User: How does this starting minibinder sit on its target, a SigE family RNA polymerase sigma factor?

Target: MGSTDGDGLREFYSAHQPRLVGVIALLTGSRAEAEDIVQEAFVRLVPRWSKVSGYDAPDAWVRLVAVRLAANRHRDSNRFARVFHRLPREHAPDPADGYGGDLERALAGLPMPARQVVVLHYVCDLSVAQVADTLGIAEGTVKSRLSRARQMLSTTLRSEDHA

Starting binder: SLRDEFFDLLILQYERFKRSVSRARTPRERREAAERQLRRFDRQFDRVVDELIAQLPPGDPDARAALRREFERQYRLFREGFWRLVE

Predicted structure:
Amino acid sequence: MGSTDGDGLREFYSAHQPRLVGVIALLTGSRAEAEDIVQEAFVRLVPRWSKVSGYDAPDAWVRLVAVRLAANRHRDSNRFARVFHRLPREHAPDPADGYGGDLERALAGLPMPARQVVVLHYVCDLSVAQVADTLGIAEGTVKSRLSRARQMLSTTLRSEDHA
Amino acid sequence: SLRDEFFDLLILQYERFKRSVSRARTPRERREAAERQLRRFDRQFDRVVDELIAQLPPGDPDARAALRREFERQYRLFREGFWRLVE
């Protein structure tokens, strides 16, 4: 039977990859891009698996890598899109999968800056300081975006109940 | 999914690579083992990826080409990571 490292890595991937794709899809607005980003994060894990598997939170390590990859790609895309405003038509994505439907739809309705801070802080469990470091913005900006996002989400969820 | 199958293939190659490198007695032997395993997988890579992509139903040729390019990019990252095992 051979390896224990490869079996452990395969089990870890199976247990964690699907949820991480969902989280990254919220950050990027594209499931296809999220799948590529998450796969890259796991490919980067392979040479480090022996060490990372002994960490207190190996899933948090891979999540941080994926988050940083997503943030880098978004930053570069915004730079070019800002110049030309030729945005893809992602304004009306398909309904969310199962358990995250209302929340996923509400998060997808946020402007990307607000969505990023909410997902990183509340879904990914990053502190305000970690969110600021990941996005390359000031902590005060993170706090103000979280405050505005909470207000927008509260309004959206109440409106859906009324409608 | 095809991405899952591709990653499983990378894990298999990682296991073979680790075994070959761990048998080496000297740093030179570790590098030679690493190079030998990478050349072996490089020779097989195009065929293996073609077989994976062929499992998709007929569809958008641009989407199939994009997935192939992503697998090629992921393979390059994987190759770069191999050298950490010889250090």

Advisor: All structures and effects on binding here are computed predictions, not measurements. The binder docks through helices 1 and 3. Its F7, I11, Y14 and F78 cover a hydrophobic target patch that includes L9, Y13, F42, V43 and V46, with charged residues around the rim.

User: Round one changes the binder by Q74S+R84E+L85E. What happens?

Advisor: Q74 lies against target Q39, E40 and V43, R84 touches P47 beside the like-charged R48, and L85 grazes P47. The mutant ranks better and becomes the running best. S74 keeps only V43, E84 forms a salt bridge with R48, and E85 meets P47 and R48. Turning repulsion into attraction probably helps, though no mutation is tested alone.

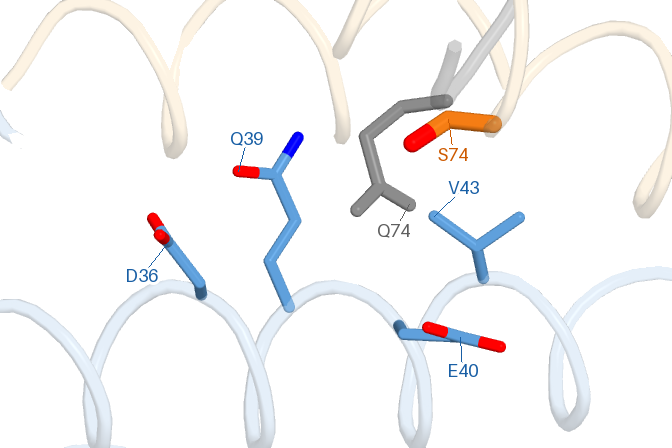
Q74S near target D36, Q39, E40 and V43, with the old side chain gray, the new one orange and target residues blue. Only one of the repeated predictions is pictured each time, with dashes for its possible hydrogen bonds; the text goes by what most predictions agree on, which may be fewer bonds.

User: What about I11V+Q37V?

Advisor: I11 rests on target G6, L9 and R10, while Q37 has no stable contact. Computed binding goes up, so both are kept. V11 holds the same partners and V37 has none, leaving the gain unexplained.

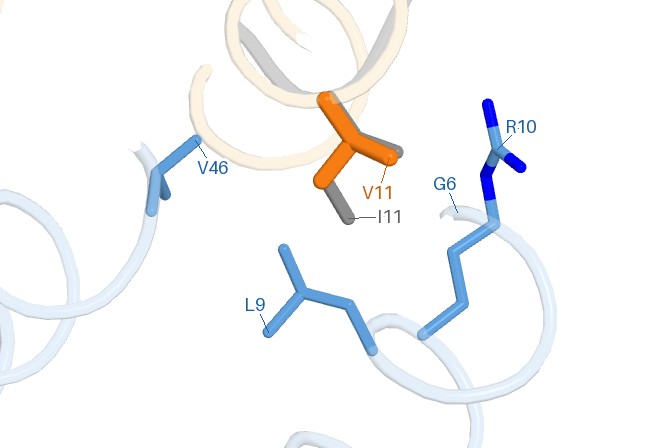
I11V beside target G6, L9, R10 and V46.

User: And R30A+L52I+F78Q+E85L?

Advisor: R30 and L52 are off the interface; F78 covers target V46 and P47, and E85 touches P47. The modelled interaction gets much weaker. Q78 only brushes V43 and V46, while L85 stays on P47. Lost hydrophobic cover or the missing negative charge could be responsible.

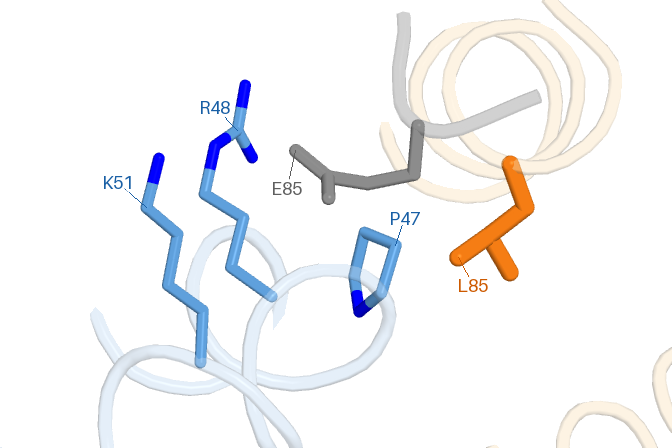
E85L with target P47, R48 and K51.

User: How does R3N+Y14T fare?

Advisor: R3 pairs with target E35 and D36 and contacts Q39. Y14 lies on D5, V46, P47 and W49, hydrogen bonding to D5 and the S50 backbone. This variant falls far behind in the prediction, with no reliable placement. The shorter, neutral side chains presumably cannot replace those contacts.

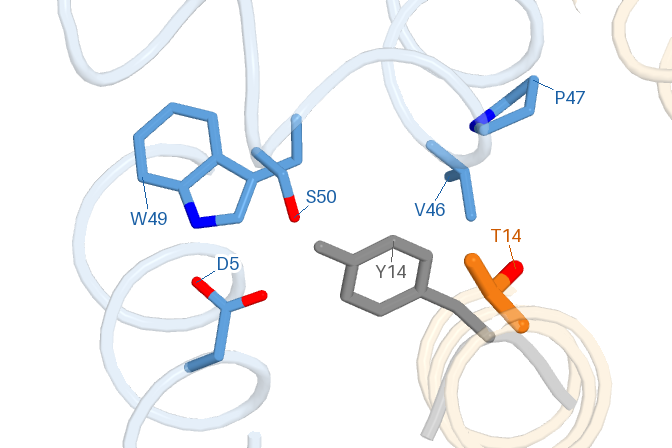
Y14T among target D5, V46, P47, W49 and S50.

User: What does R3P+D8A+Y14L do?

Advisor: R3 and Y14 start with those same partners, and D8 has a salt bridge to target R10. It ranks far worse, again without a trustworthy pose. Leucine lacks tyrosine's ring and hydroxyl, two charges disappear, and proline may disturb the helix.

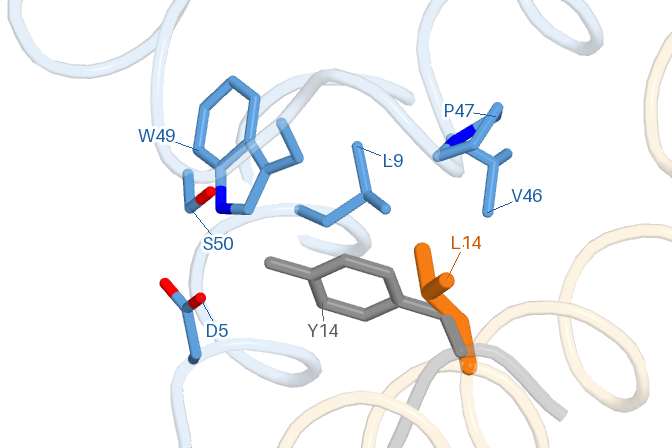
Y14L overlaid on the earlier pose, with target D5, L9, V46, P47, W49 and S50.

User: Take K18Q+E70R.

Advisor: K18 skims target D5 and S50, and E70 sits near the like-charged D36. The pair comes out ahead in the prediction and joins the running best. Q18 has no lasting contact, while R70 forms a salt bridge with D36, making the charge reversal the likelier cause.

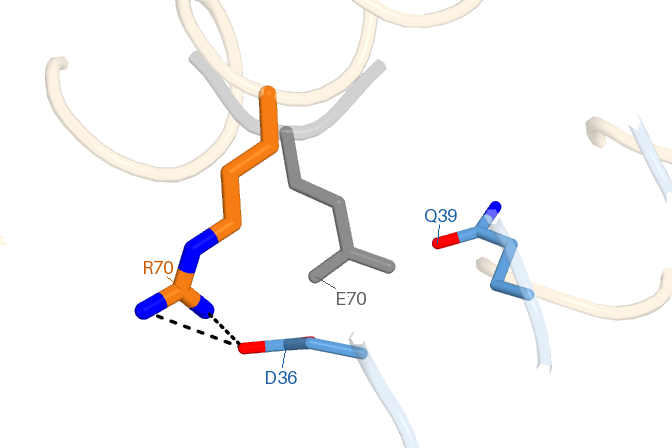
E70R near target D36 and Q39.

User: What comes of F7E+L10R?

Advisor: F7 nestles among target L9, Y13, F42 and V46, and L10 touches V43. Computed binding drops sharply, and the binder cannot be placed with confidence. Burying charges against this greasy surface is probably costly.

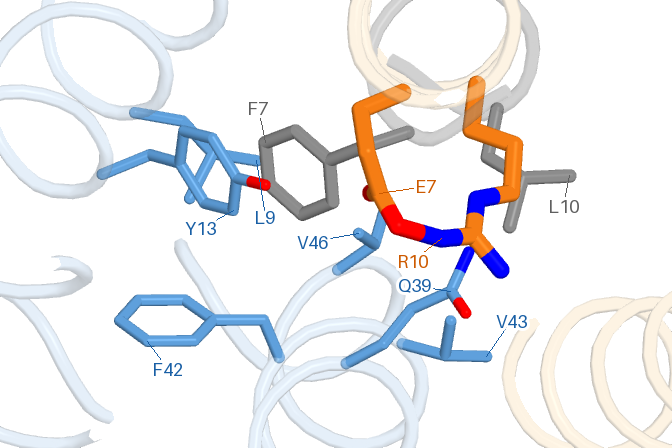
F7E+L10R overlaid on the earlier pose, with target L9, Y13, Q39, F42, V43 and V46.

User: And F7M+E85Q?

Advisor: F7 occupies that patch, while E85 touches target P47 and R48 and pairs with K51. The ranking is about level, so the running best stays. M7 reaches Y13, F42 and V43, suggesting a flexible hydrophobic chain can stand in for the ring. Q85 keeps the packing without the salt bridge.

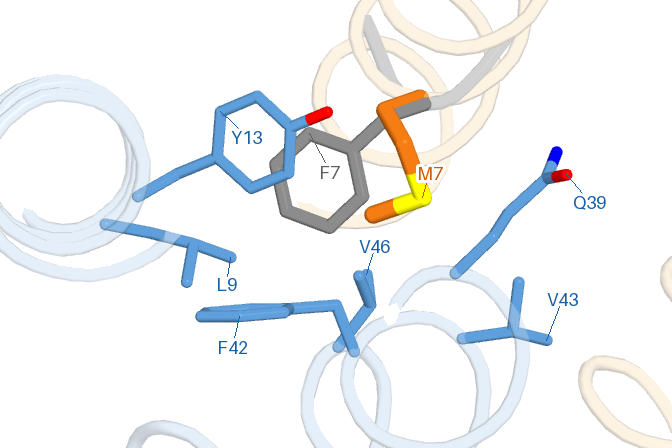
F7M amid target L9, Y13, Q39, F42, V43 and V46.

User: How about R73E+F78R?

Advisor: Binder R73 pairs with target E40, though it is near the target's own R73; F78 covers V46 and P47. The result ranks far worse. E73 loses steady contact, and R78 barely reaches V43 and P47. Both the broken salt bridge and the lost hydrophobic packing may contribute.

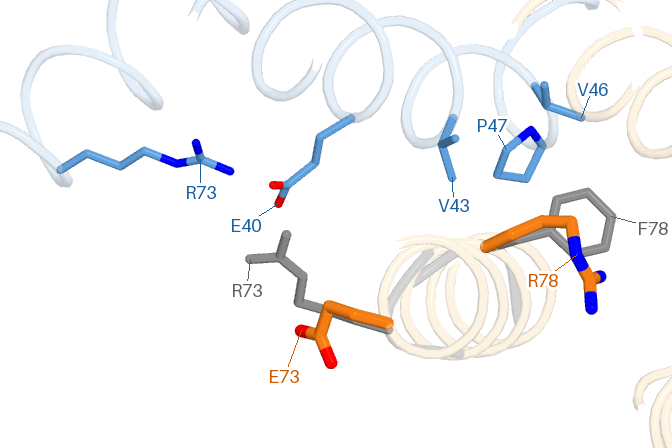
R73E+F78R with target E40, V43, V46, P47 and R73.

User: What follows from D4G+F7Q+D8E+E85I?

Advisor: D4 hydrogen bonds to target Y13, F7 sits in the hydrophobic patch, D8 pairs with R10, and E85 with K51. The modelled interaction weakens greatly. E8 preserves its salt bridge, but I85 cannot, and G4 scarcely touches Y13. Q7 hydrogen bonds to the F42 backbone yet loses L9 and V46. Its polarity is one plausible cost among several.

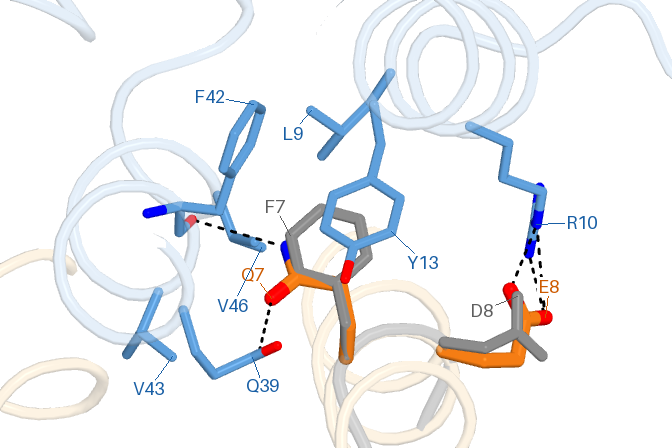
F7Q+D8E with target L9, R10, Y13, Q39, F42, V43 and V46.

User: And F7H+R73T?

Advisor: F7 contacts target L9, Y13, F42 and V46, and binder R73 pairs with E40. Computed binding goes down. H7 retains only Y13 and F42, and T73 has no stable partner. A more polar ring, the lost charge pair or both could explain it.

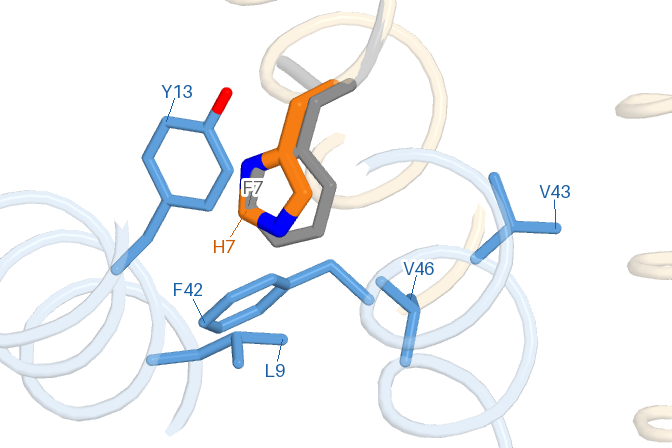
F7H beside target L9, Y13, F42, V43 and V46.

User: What does L12T+A63R+F82L+E87A give?

Advisor: L12 grazes target R10, F82 rests on P47, and A63 and E87 make no regular contact. This set ranks better, and all four carry forward. T12 hydrogen bonds to R10, L82 stays on P47, and R63 and A87 remain off the interface. The new hydrogen bond may help, but it isn't isolated.

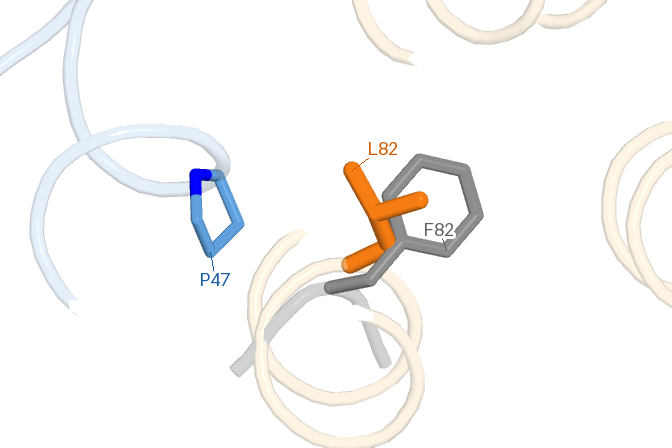
F82L against target P47.

User: Consider F7W+L82W+E85V.

Advisor: F7 fills its usual site, L82 touches target P47, and E85 contacts R48 and K51. The design comes out far behind in the prediction. Both tryptophans keep their predecessors' partners, while V85 touches only P47. Crowding is possible, as is a cost from losing the charge, although Q85 was tolerated alongside M7.

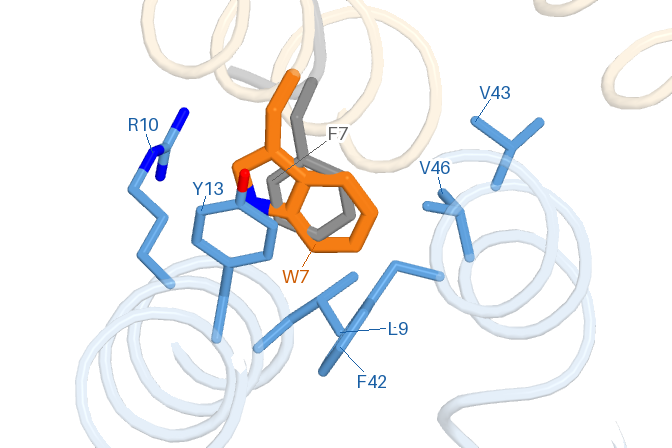
F7W among target L9, R10, Y13, F42, V43 and V46.

User: How does R3K+L10Q+F78A+E85Q compare?

Advisor: R3 pairs with target E35 and D36, L10 touches V43, F78 covers V46, and E85 pairs with K51. The modelled interaction gets weaker. K3 keeps both salt bridges, and Q85 trades its own for a hydrogen bond to the P47 backbone. Q10 and A78 barely reach the target, so thinner hydrophobic packing is the likelier cause.

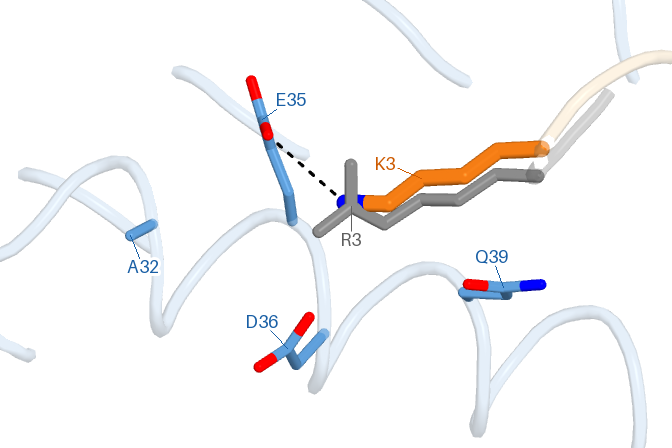
R3K near target A32, E35, D36 and Q39.

User: What about F7I+R73K+L82I?

Advisor: F7 lies in the hydrophobic patch, binder R73 pairs with target E40, and L82 meets P47. Computed binding hardly moves, and these aren't kept. I7 contacts Y13, Q39, F42 and V43, K73 retains E40, and I82 retains P47. Preserving each position's chemistry seems sufficient here.

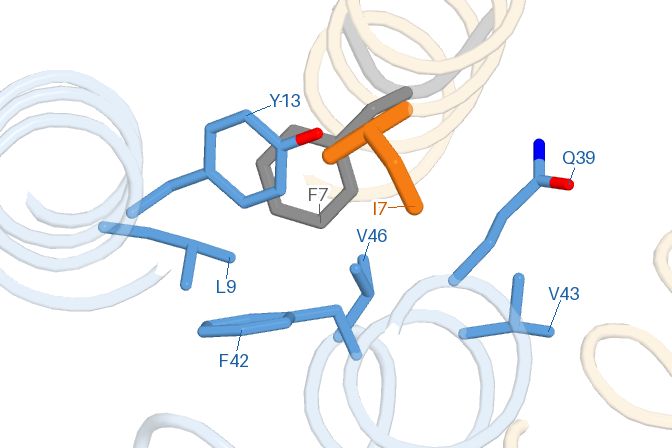
F7I with target L9, Y13, Q39, F42, V43 and V46.

User: And D4Y+D8N+L77I?

Advisor: D4 hydrogen bonds to target Y13, D8 pairs with R10, and L77 leans on E40. It ranks about the same, leaving the running best in place. Y4 packs against Y13, N8 hydrogen bonds to R10, and I77 adds V43 and R44. The new contacts may simply offset the lost ones.

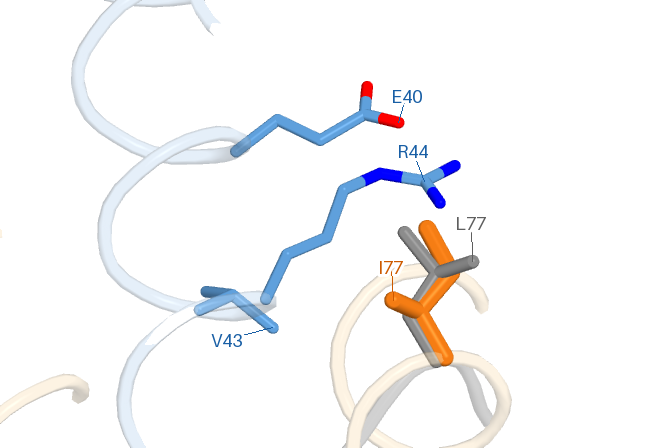
L77I beside target E40, V43 and R44.

User: Which design is best overall, and what does this target want?

Advisor: The round twelve design ranks far better than the start and has a confidently predicted interface. It carries I11V+L12T+K18Q+Q37V+A63R+E70R+Q74S+F82L+R84E+L85E+E87A.

Final binder: SLRDEFFDLLVTQYERFQRSVSRARTPRERREAAERVLRRFDRQFDRVVDELIAQLPPGDPDRRAALRRRFERSYRLFREGLWEEVA

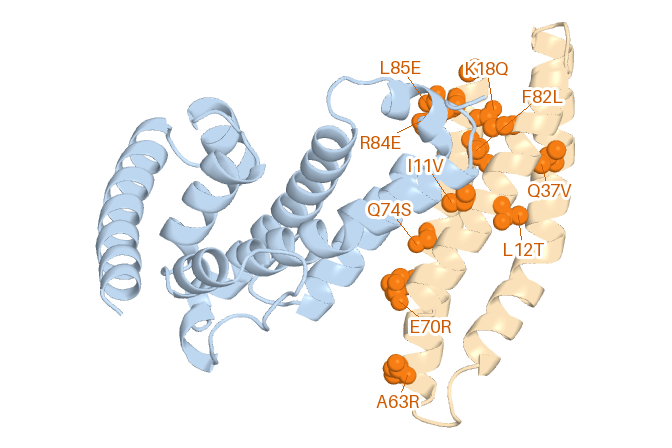
The whole final complex, with the target pale blue, the binder pale orange and side chains that differ from the start as orange spheres.

Since mutations always come in groups, preferences at single positions are inferences. The predictions favor a hydrophobic center: phenylalanine, methionine or isoleucine at binder position 7 against target Y13 and F42, with binder L10, V11, Y14 and F78 covering target L9, V43, V46 and P47.

Around it, they favor complementary charges. Positive side chains at binder positions 3, 70 and 73 face target E35, D36 and E40, while glutamates at 84 and 85 face target R48 and K51, the latter pairing apparently being dispensable. Binder positions 8 and 12 suit polar partners for target R10.

The predictions argue against polar or charged replacements at binder positions 7, 10 and 78, tryptophans at 7 and 82 together, and hydrophobic residues at 85. They also disfavor shrinking Y14 or F78, or removing the positive charge at 3 or 73.